Interviewer: The target is a DUF6950 family protein from Alphaproteobacteria, or possibly one domain of it: MLSYGERVAIAQAAVNKYSGRPFEWGRADCVRLAAFVLREAGRPVSLTKAGAYSTATGALRALKRAGFSTLPEAVSAHGLVEIAPAAAWPGDLMLLPQEGEGTWGGALVVRLTNGRALGFIDGVGAILQPSALVTAWRLG

The starting binder is a nanobody, numbered sequentially along its chain: QVQLQESGGGLVQAGGSLRLSCAASGSLLSFDYVGWYRQAPGKQREFVAISNKEGTDSAGSVKGRFTISRDNAKNTVYLQMNSLEPEDTAVYYCNVNRDVDRYWGQGTQVTVSA

Where do they meet?

Designer: The site spans the target's Asn16 to Pro22, a helix running into a loop, plus strand and loop residues at Arg116 and from Ile121 to Gln129. The nanobody's Tyr33, Phe47 and Ile50 lie against target Val124, while its Asp99 and Arg102 form salt bridges with target Arg116 and Asp122. All structures and binding effects here are computed, not measured.

Interviewer: Take the starting design as the template, the best so far. What does Y33N+N52T do?

Designer: Predicted affinity is much lower, and the mutant has no reliable pose. In the template, CDR1's Tyr33 covers target Gly20 and Val124, and CDR2's Asn52 hydrogen-bonds to the Gly20 backbone. Losing the ring or shortening that polar reach could each be responsible.

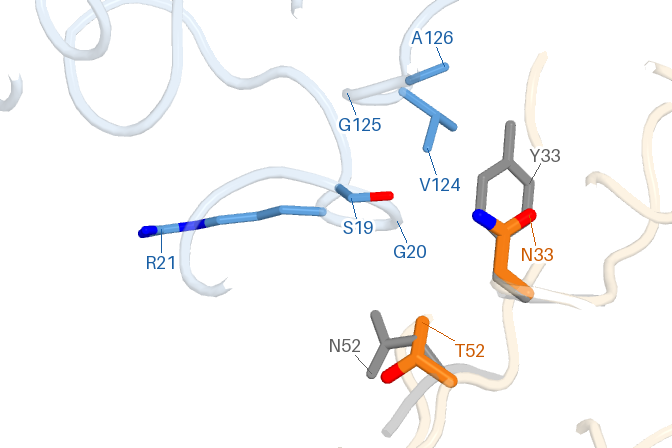
Y33N+N52T overlaid on the template's pose near target Gly20 and Val124, with old side chains gray, new ones orange and target residues blue. These views use one predicted model apiece and draw its polar contacts as dashes; the text counts only contacts that most of the models share.

Interviewer: What about G55Y+D57S, in CDR2?

Designer: Predicted affinity is lower, with the placement uncertain. The binder's Asp57 rests on target Pro22, while Gly55 has no lasting contact. Tyrosine may strain a turn that suits glycine, but the mutations cannot be separated.

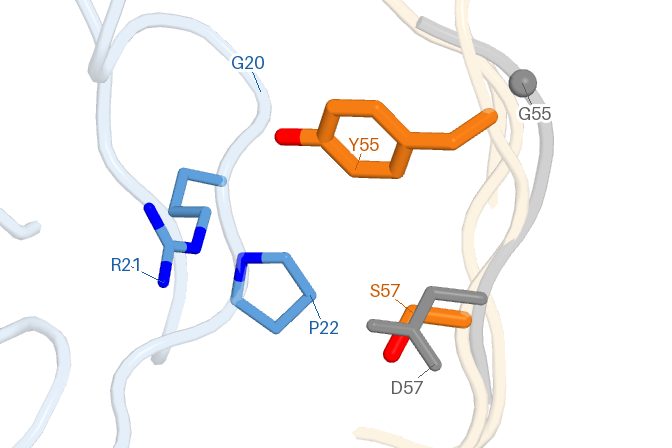
G55Y+D57S beside target Gly20, Arg21 and Pro22.

Interviewer: And L29S+D101N?

Designer: This mutant has higher predicted affinity and becomes the template. Neither position, in CDR1 and CDR3 respectively, steadily touches the target before or after, so the effect seems indirect. The pose shifts: the binder's Asn52 gains hydrogen bonds to the backbone of target Asn16 and Lys17, Tyr33 trades target Val124 for Ser19, and Tyr37 leaves target Asp122.

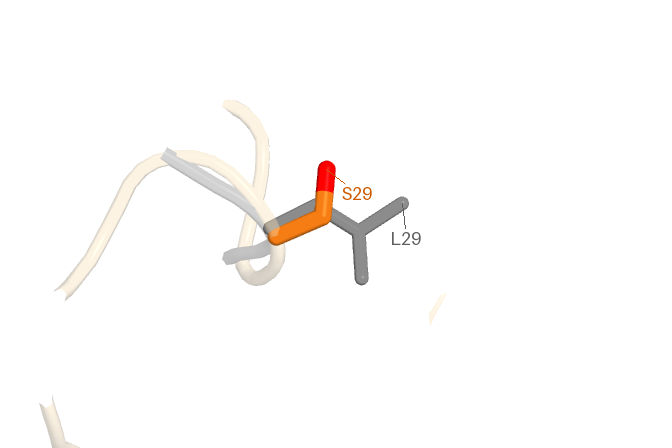
L29S with the old binder laid onto the new pose, and no target residue near enough to draw.

Interviewer: How does E54L fare in CDR2?

Designer: It gives much lower predicted affinity and no dependable pose. In this template, Glu54 lies against target Lys17, forms a salt bridge with it, and makes a backbone-to-backbone hydrogen bond with target Asn16. Leucine cannot pair with a charge, which probably loosens this polar edge.

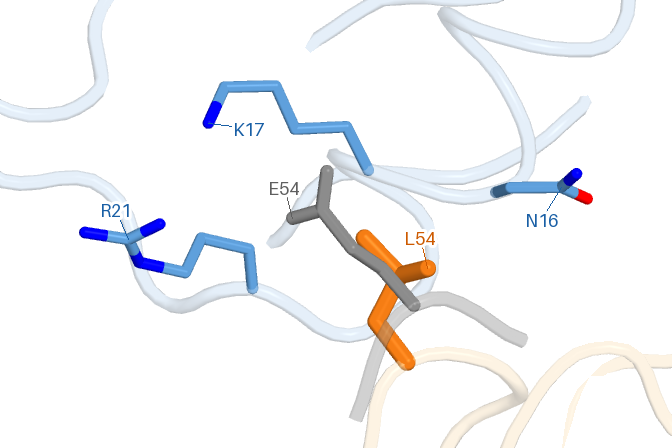
E54L near target Asn16, Lys17 and Arg21.

Interviewer: What happens with N97L+D99W, in CDR3?

Designer: Predicted affinity falls far below the template's, and the complex is poorly defined. The binder's Asn97 only grazes target Ile127, but Asp99 pairs with target Arg116. Swapping that acid for a bulky, uncharged ring is the likelier cause, though leucine may contribute.

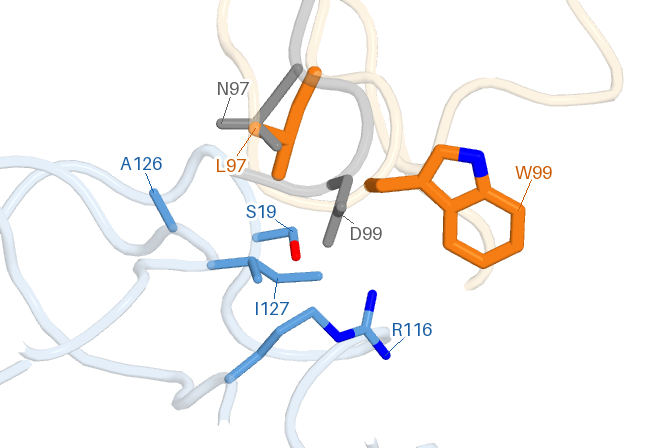
N97L+D99W overlaid on the template's pose near target Arg116 and Ile127.

Interviewer: What does Y33F+N52R do?

Designer: Predicted affinity is higher, so both mutations enter the template. Phe33 keeps tyrosine's contacts with target Ser19 and Gly20 and adds Val124 and Ala126, small nonpolar residues that plausibly suit a ring without a hydroxyl. Where Asn52 bonds to the backbone of target Asn16, Lys17 and Ser19, Arg52 keeps the Ser19 bond and lies along Gly20 and Arg21. Elsewhere, the binder's Tyr37 regains target Asp122 and Phe47 reaches Val124, while Lys53 and Glu54 draw away from the helix. Neither mutation can take sole credit.

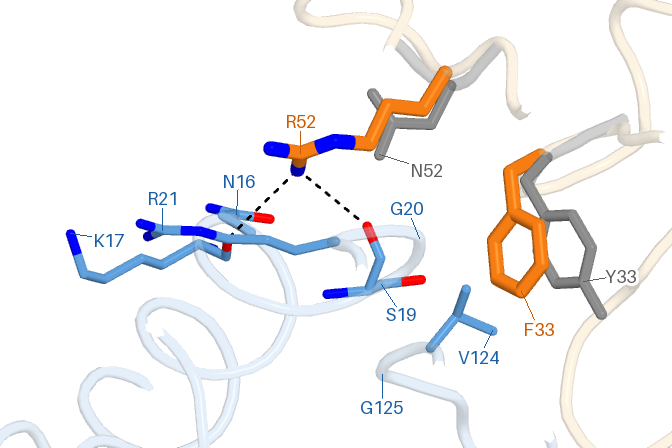
Y33F+N52R, with the old binder laid onto the new pose, near target Ser19, Gly20, Arg21 and Val124.

Interviewer: And D57G?

Designer: Predicted affinity is essentially unchanged, so the template stays. The binder's Asp57 leans on target Pro22, which glycine hardly reaches. Apparently the acid contributes little overall.

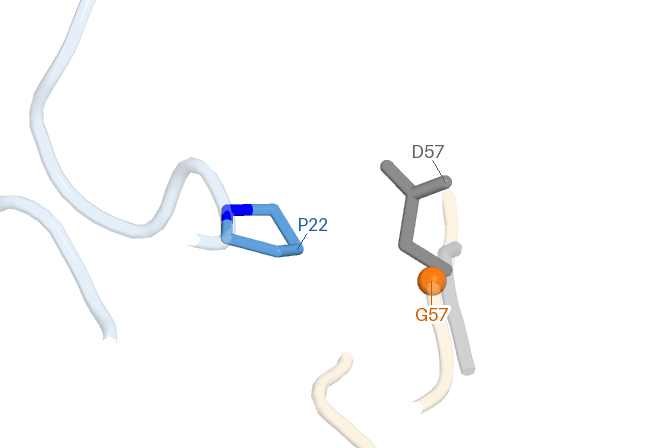
D57G next to target Pro22.

Interviewer: How about F33Y+E54R?

Designer: The prediction is for lower affinity. Tyr33 keeps target Gly20 and Val124 but lacks phenylalanine's contacts with Ser19 and Ala126. The binder's Glu54 now only brushes target Asn16, and arginine just skims Asn16 and Lys17. The hydroxyl may spoil the ring's fit, or the positive charge may sit poorly near Lys17.

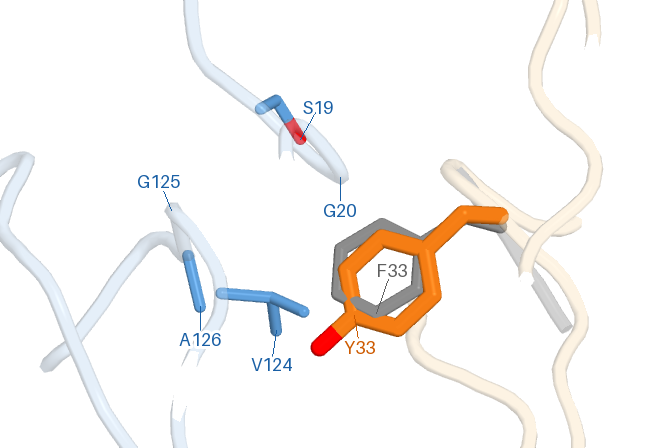
F33Y among target Ser19, Gly20, Val124 and Ala126.

Interviewer: What does I50L change in CDR2?

Designer: Predicted affinity stays about level, and the template keeps isoleucine. Both side chains cover target Gly20, Pro22 and Val124, suggesting that either shape suits this nonpolar patch. The binder's Phe47 loses target Val124 and Arg52 loses target Arg21, with no evident cost.

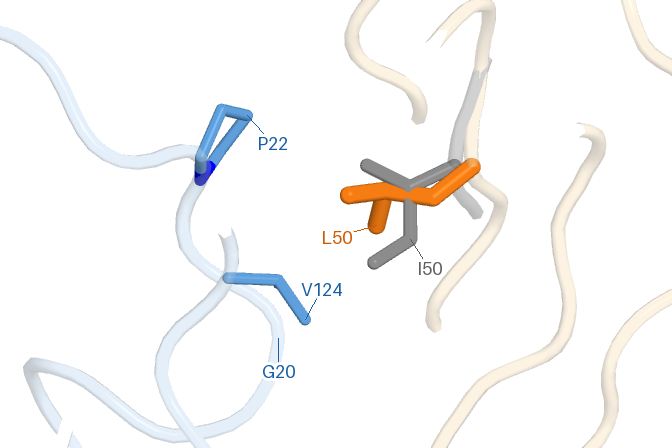
I50L against target Gly20, Pro22 and Val124.

Interviewer: And D57P?

Designer: Predicted affinity comes out higher, making this the template. Like aspartate, Pro57 sits against target Pro22, but it offers a nonpolar ring and a stiffer backbone. Since glycine is neutral here, those properties probably matter more than removing the charge. The binder's Arg52 gains a hydrogen bond to the target's Asn16 backbone, although Tyr37 no longer rests on target Asp122, nor Phe47 on Val124.

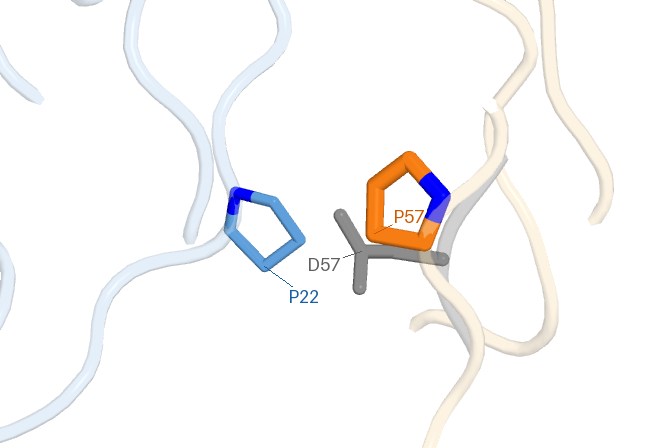
D57P beside target Pro22.

Interviewer: What comes of R52L+E54R?

Designer: Much lower predicted affinity, without a trustworthy pose. The template's Arg52 hydrogen-bonds to the backbone of target Asn16, Lys17 and Ser19, and a leucine side chain has no donors to do that. Glu54 is only marginally in contact, so I suspect position 52, though Arg54 may add to the loss.

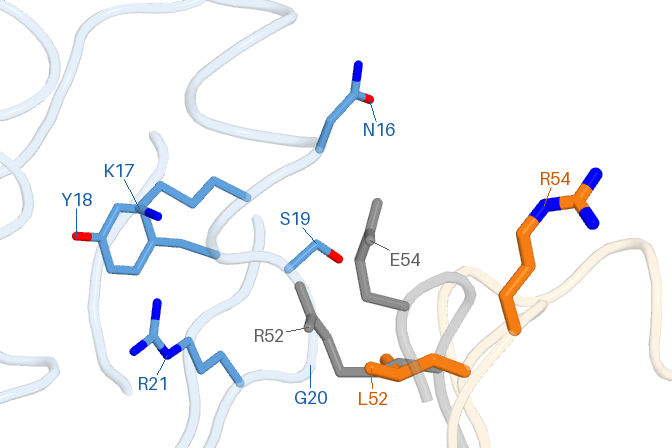
R52L+E54R overlaid on the template's pose along target Asn16 to Arg21.

Interviewer: How does F33Y+E54D compare?

Designer: Its predicted affinity is lower than the template's. Tyr33 holds target Ser19, Gly20 and Val124 but misses Ala126. The shorter Asp54 gives up glutamate's faint contact with target Asn16, while the binder's Phe47 regains Val124. Both F33Y mutants lose Ala126 and fall behind, whichever charge is at 54, which points toward the hydroxyl without isolating it.

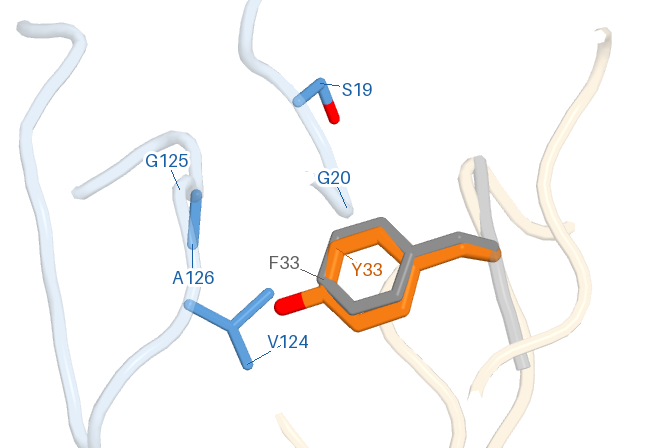
F33Y near target Ser19, Gly20, Val124 and Ala126.

Interviewer: What about D32F+V100R?

Designer: Predicted affinity is far lower, and no clear binding arrangement emerges. CDR1's Asp32 only just reaches target Ser19 and Ile127, whereas CDR3's Val100 nestles against target Arg116, Ile127, Leu128 and Gln129. Arginine there would plausibly crowd the strand and repel Arg116, and the added bulk of Phe32 may also interfere.

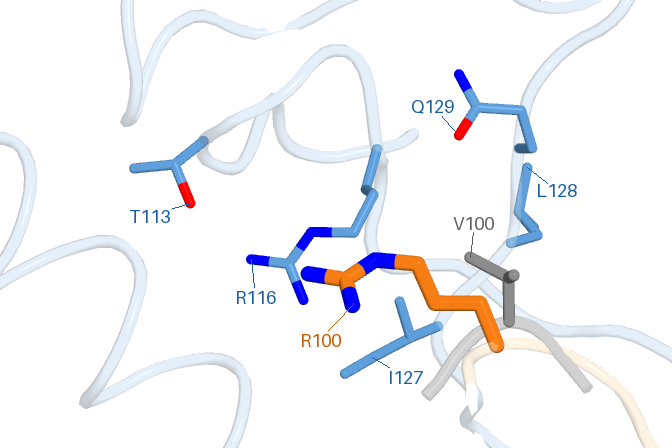
V100R overlaid on the template's pose near target Arg116, Ile127, Leu128 and Gln129.

Interviewer: And F33R+R52Y?

Designer: Here predicted affinity drops sharply, and the pose is unresolved. The binder keeps an aromatic ring and an arginine, but in exchanged places. That would put a charge where Phe33 meets target Val124 and Ala126, and a rigid ring where Arg52 bonds to the target's backbone. Either mismatch could explain it.

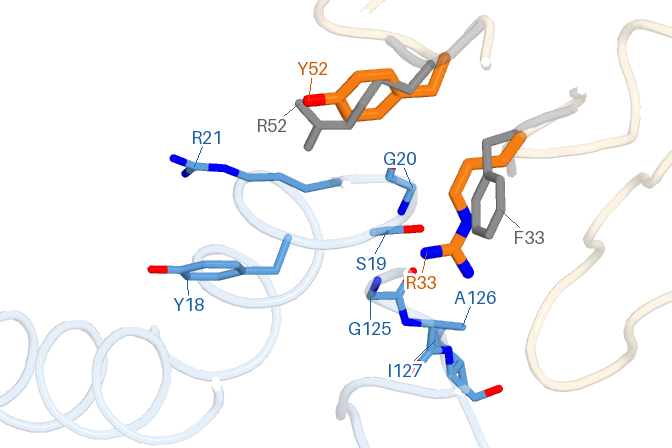
F33R+R52Y overlaid on the template's pose near target Ser19, Gly20, Arg21 and Ala126.

Interviewer: What does V100P+R102L do to CDR3?

Designer: Affinity is predicted to be much lower, with no convincing placement. The template's Arg102 lies on target Ile121 and pairs with Asp122, a salt bridge leucine cannot form. Proline may also bend the loop where Val100 fits against target Ile127 to Gln129.

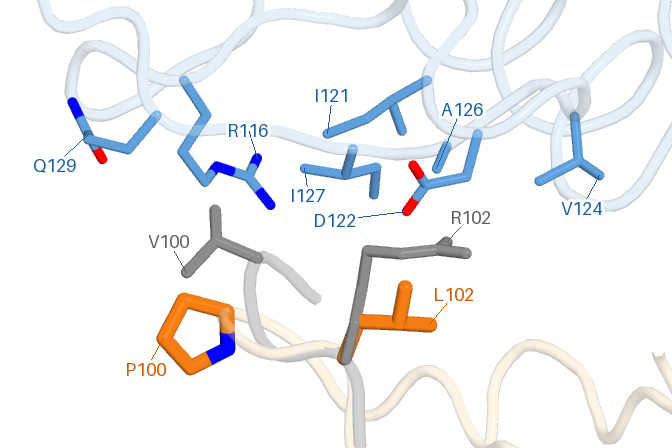
V100P+R102L overlaid on the template's pose near target Arg116, Ile121, Asp122 and Ile127.

Interviewer: How does F33W+R52K turn out?

Designer: Predicted affinity is much lower. Trp33 touches target Gly20 and Val124 but loses phenylalanine's contacts with Ser19 and Ala126. Lys52 retains the Ser19 backbone bond and the Gly20 contact, but not arginine's hold on target Asn16, Lys17 and Arg21. Lysine's single amino group probably cannot span what a guanidinium group does. The binder's Tyr37 returns to target Asp122, evidently without compensating.

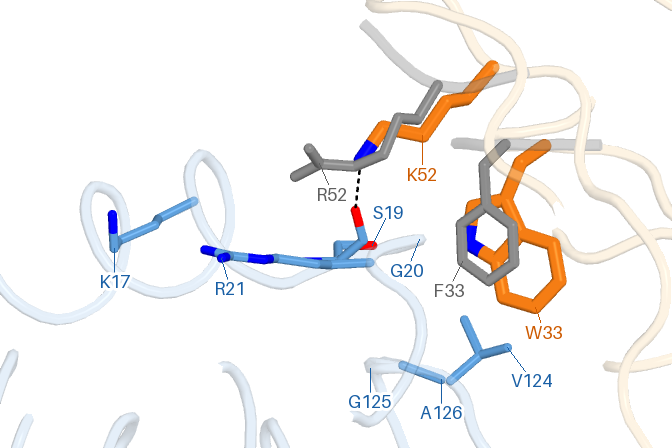
F33W+R52K near target Lys17, Ser19, Gly20, Val124 and Ala126.

Interviewer: And F33L+R52K?

Designer: Predicted affinity is lower. Leu33 reaches only target Gly20, and Lys52 again keeps just Ser19 and Gly20. The binder's Ile50 loses target Gly20 and Val100 loses Ile127, while Tyr37 and Phe47 regain Asp122 and Val124. With lysine at 52 in both mutants, leucine costs less than tryptophan despite touching less, so excess bulk at 33 may be the greater problem.

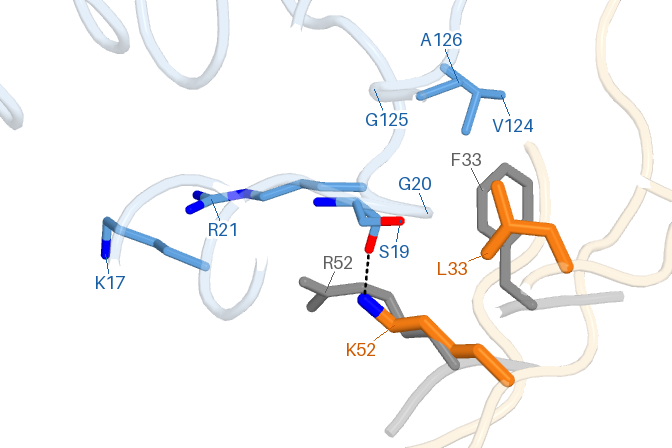
F33L+R52K near target Lys17, Ser19, Gly20, Val124 and Ala126.

Interviewer: What about I50R?

Designer: This mutant's predicted affinity is far lower, and its pose is in doubt. The template's Ile50 covers target Gly20 and Val124. Leucine is tolerated there, so the likely trouble is burying a long, charged side chain against a nonpolar surface.

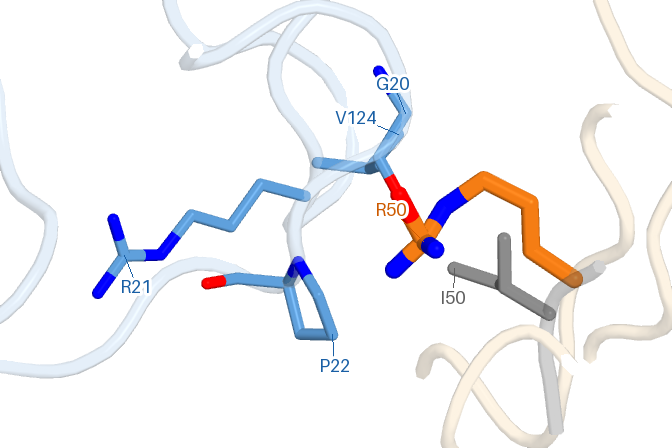
I50R near target Gly20, Arg21, Pro22 and Val124.

Interviewer: Which design is best overall?

Designer: The one carrying L29S+Y33F+N52R+D57P+D101N. Its predicted affinity is much higher than the starting design's, and its interface is modelled with confidence. Its sequence is: QVQLQESGGGLVQAGGSLRLSCAASGSLSSFDFVGWYRQAPGKQREFVAISRKEGTPSAGSVKGRFTISRDNAKNTVYLQMNSLEPEDTAVYYCNVNRDVNRYWGQGTQVTVSA

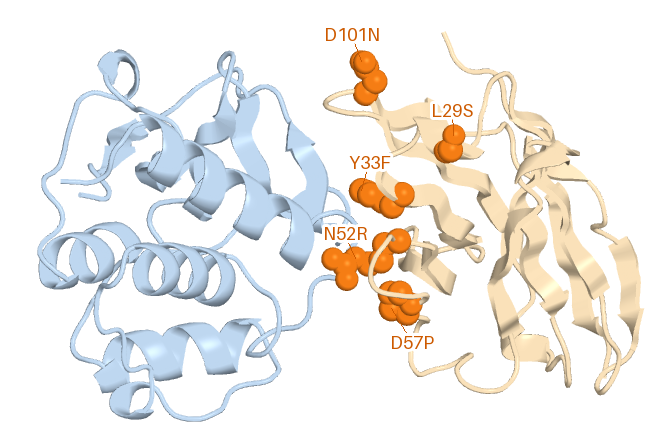
The whole final complex, with the target pale blue, the binder pale orange and the side chains that differ from the start as orange spheres.

Interviewer: So what does this target want from a binder?

Designer: The predictions favor a nonpolar center with well-placed polar partners around it. In the center, that means phenylalanine at binder position 33 over target Ser19, Gly20, Val124 and Ala126, isoleucine or leucine at 50, and Phe47 and Pro57 against target Pro22. On one side, arginine at 52 supplies hydrogen bonds to the target's backbone at Asn16, Lys17 and Ser19. On the other, a compact Val100 fits the Ile127 strand, while Asp99 and Arg102 pair with target Arg116 and Asp122. Ser29 and Asn101 are favored together, though their contacts don't explain why.

The clearest things to avoid are arginine at 50 and leucine at 54 while the glutamate there pairs with target Lys17. Paired mutations also argue, less directly, against charged or oversized residues at 33 and 100, replacing Arg52 even with lysine, and giving up either CDR3 salt bridge.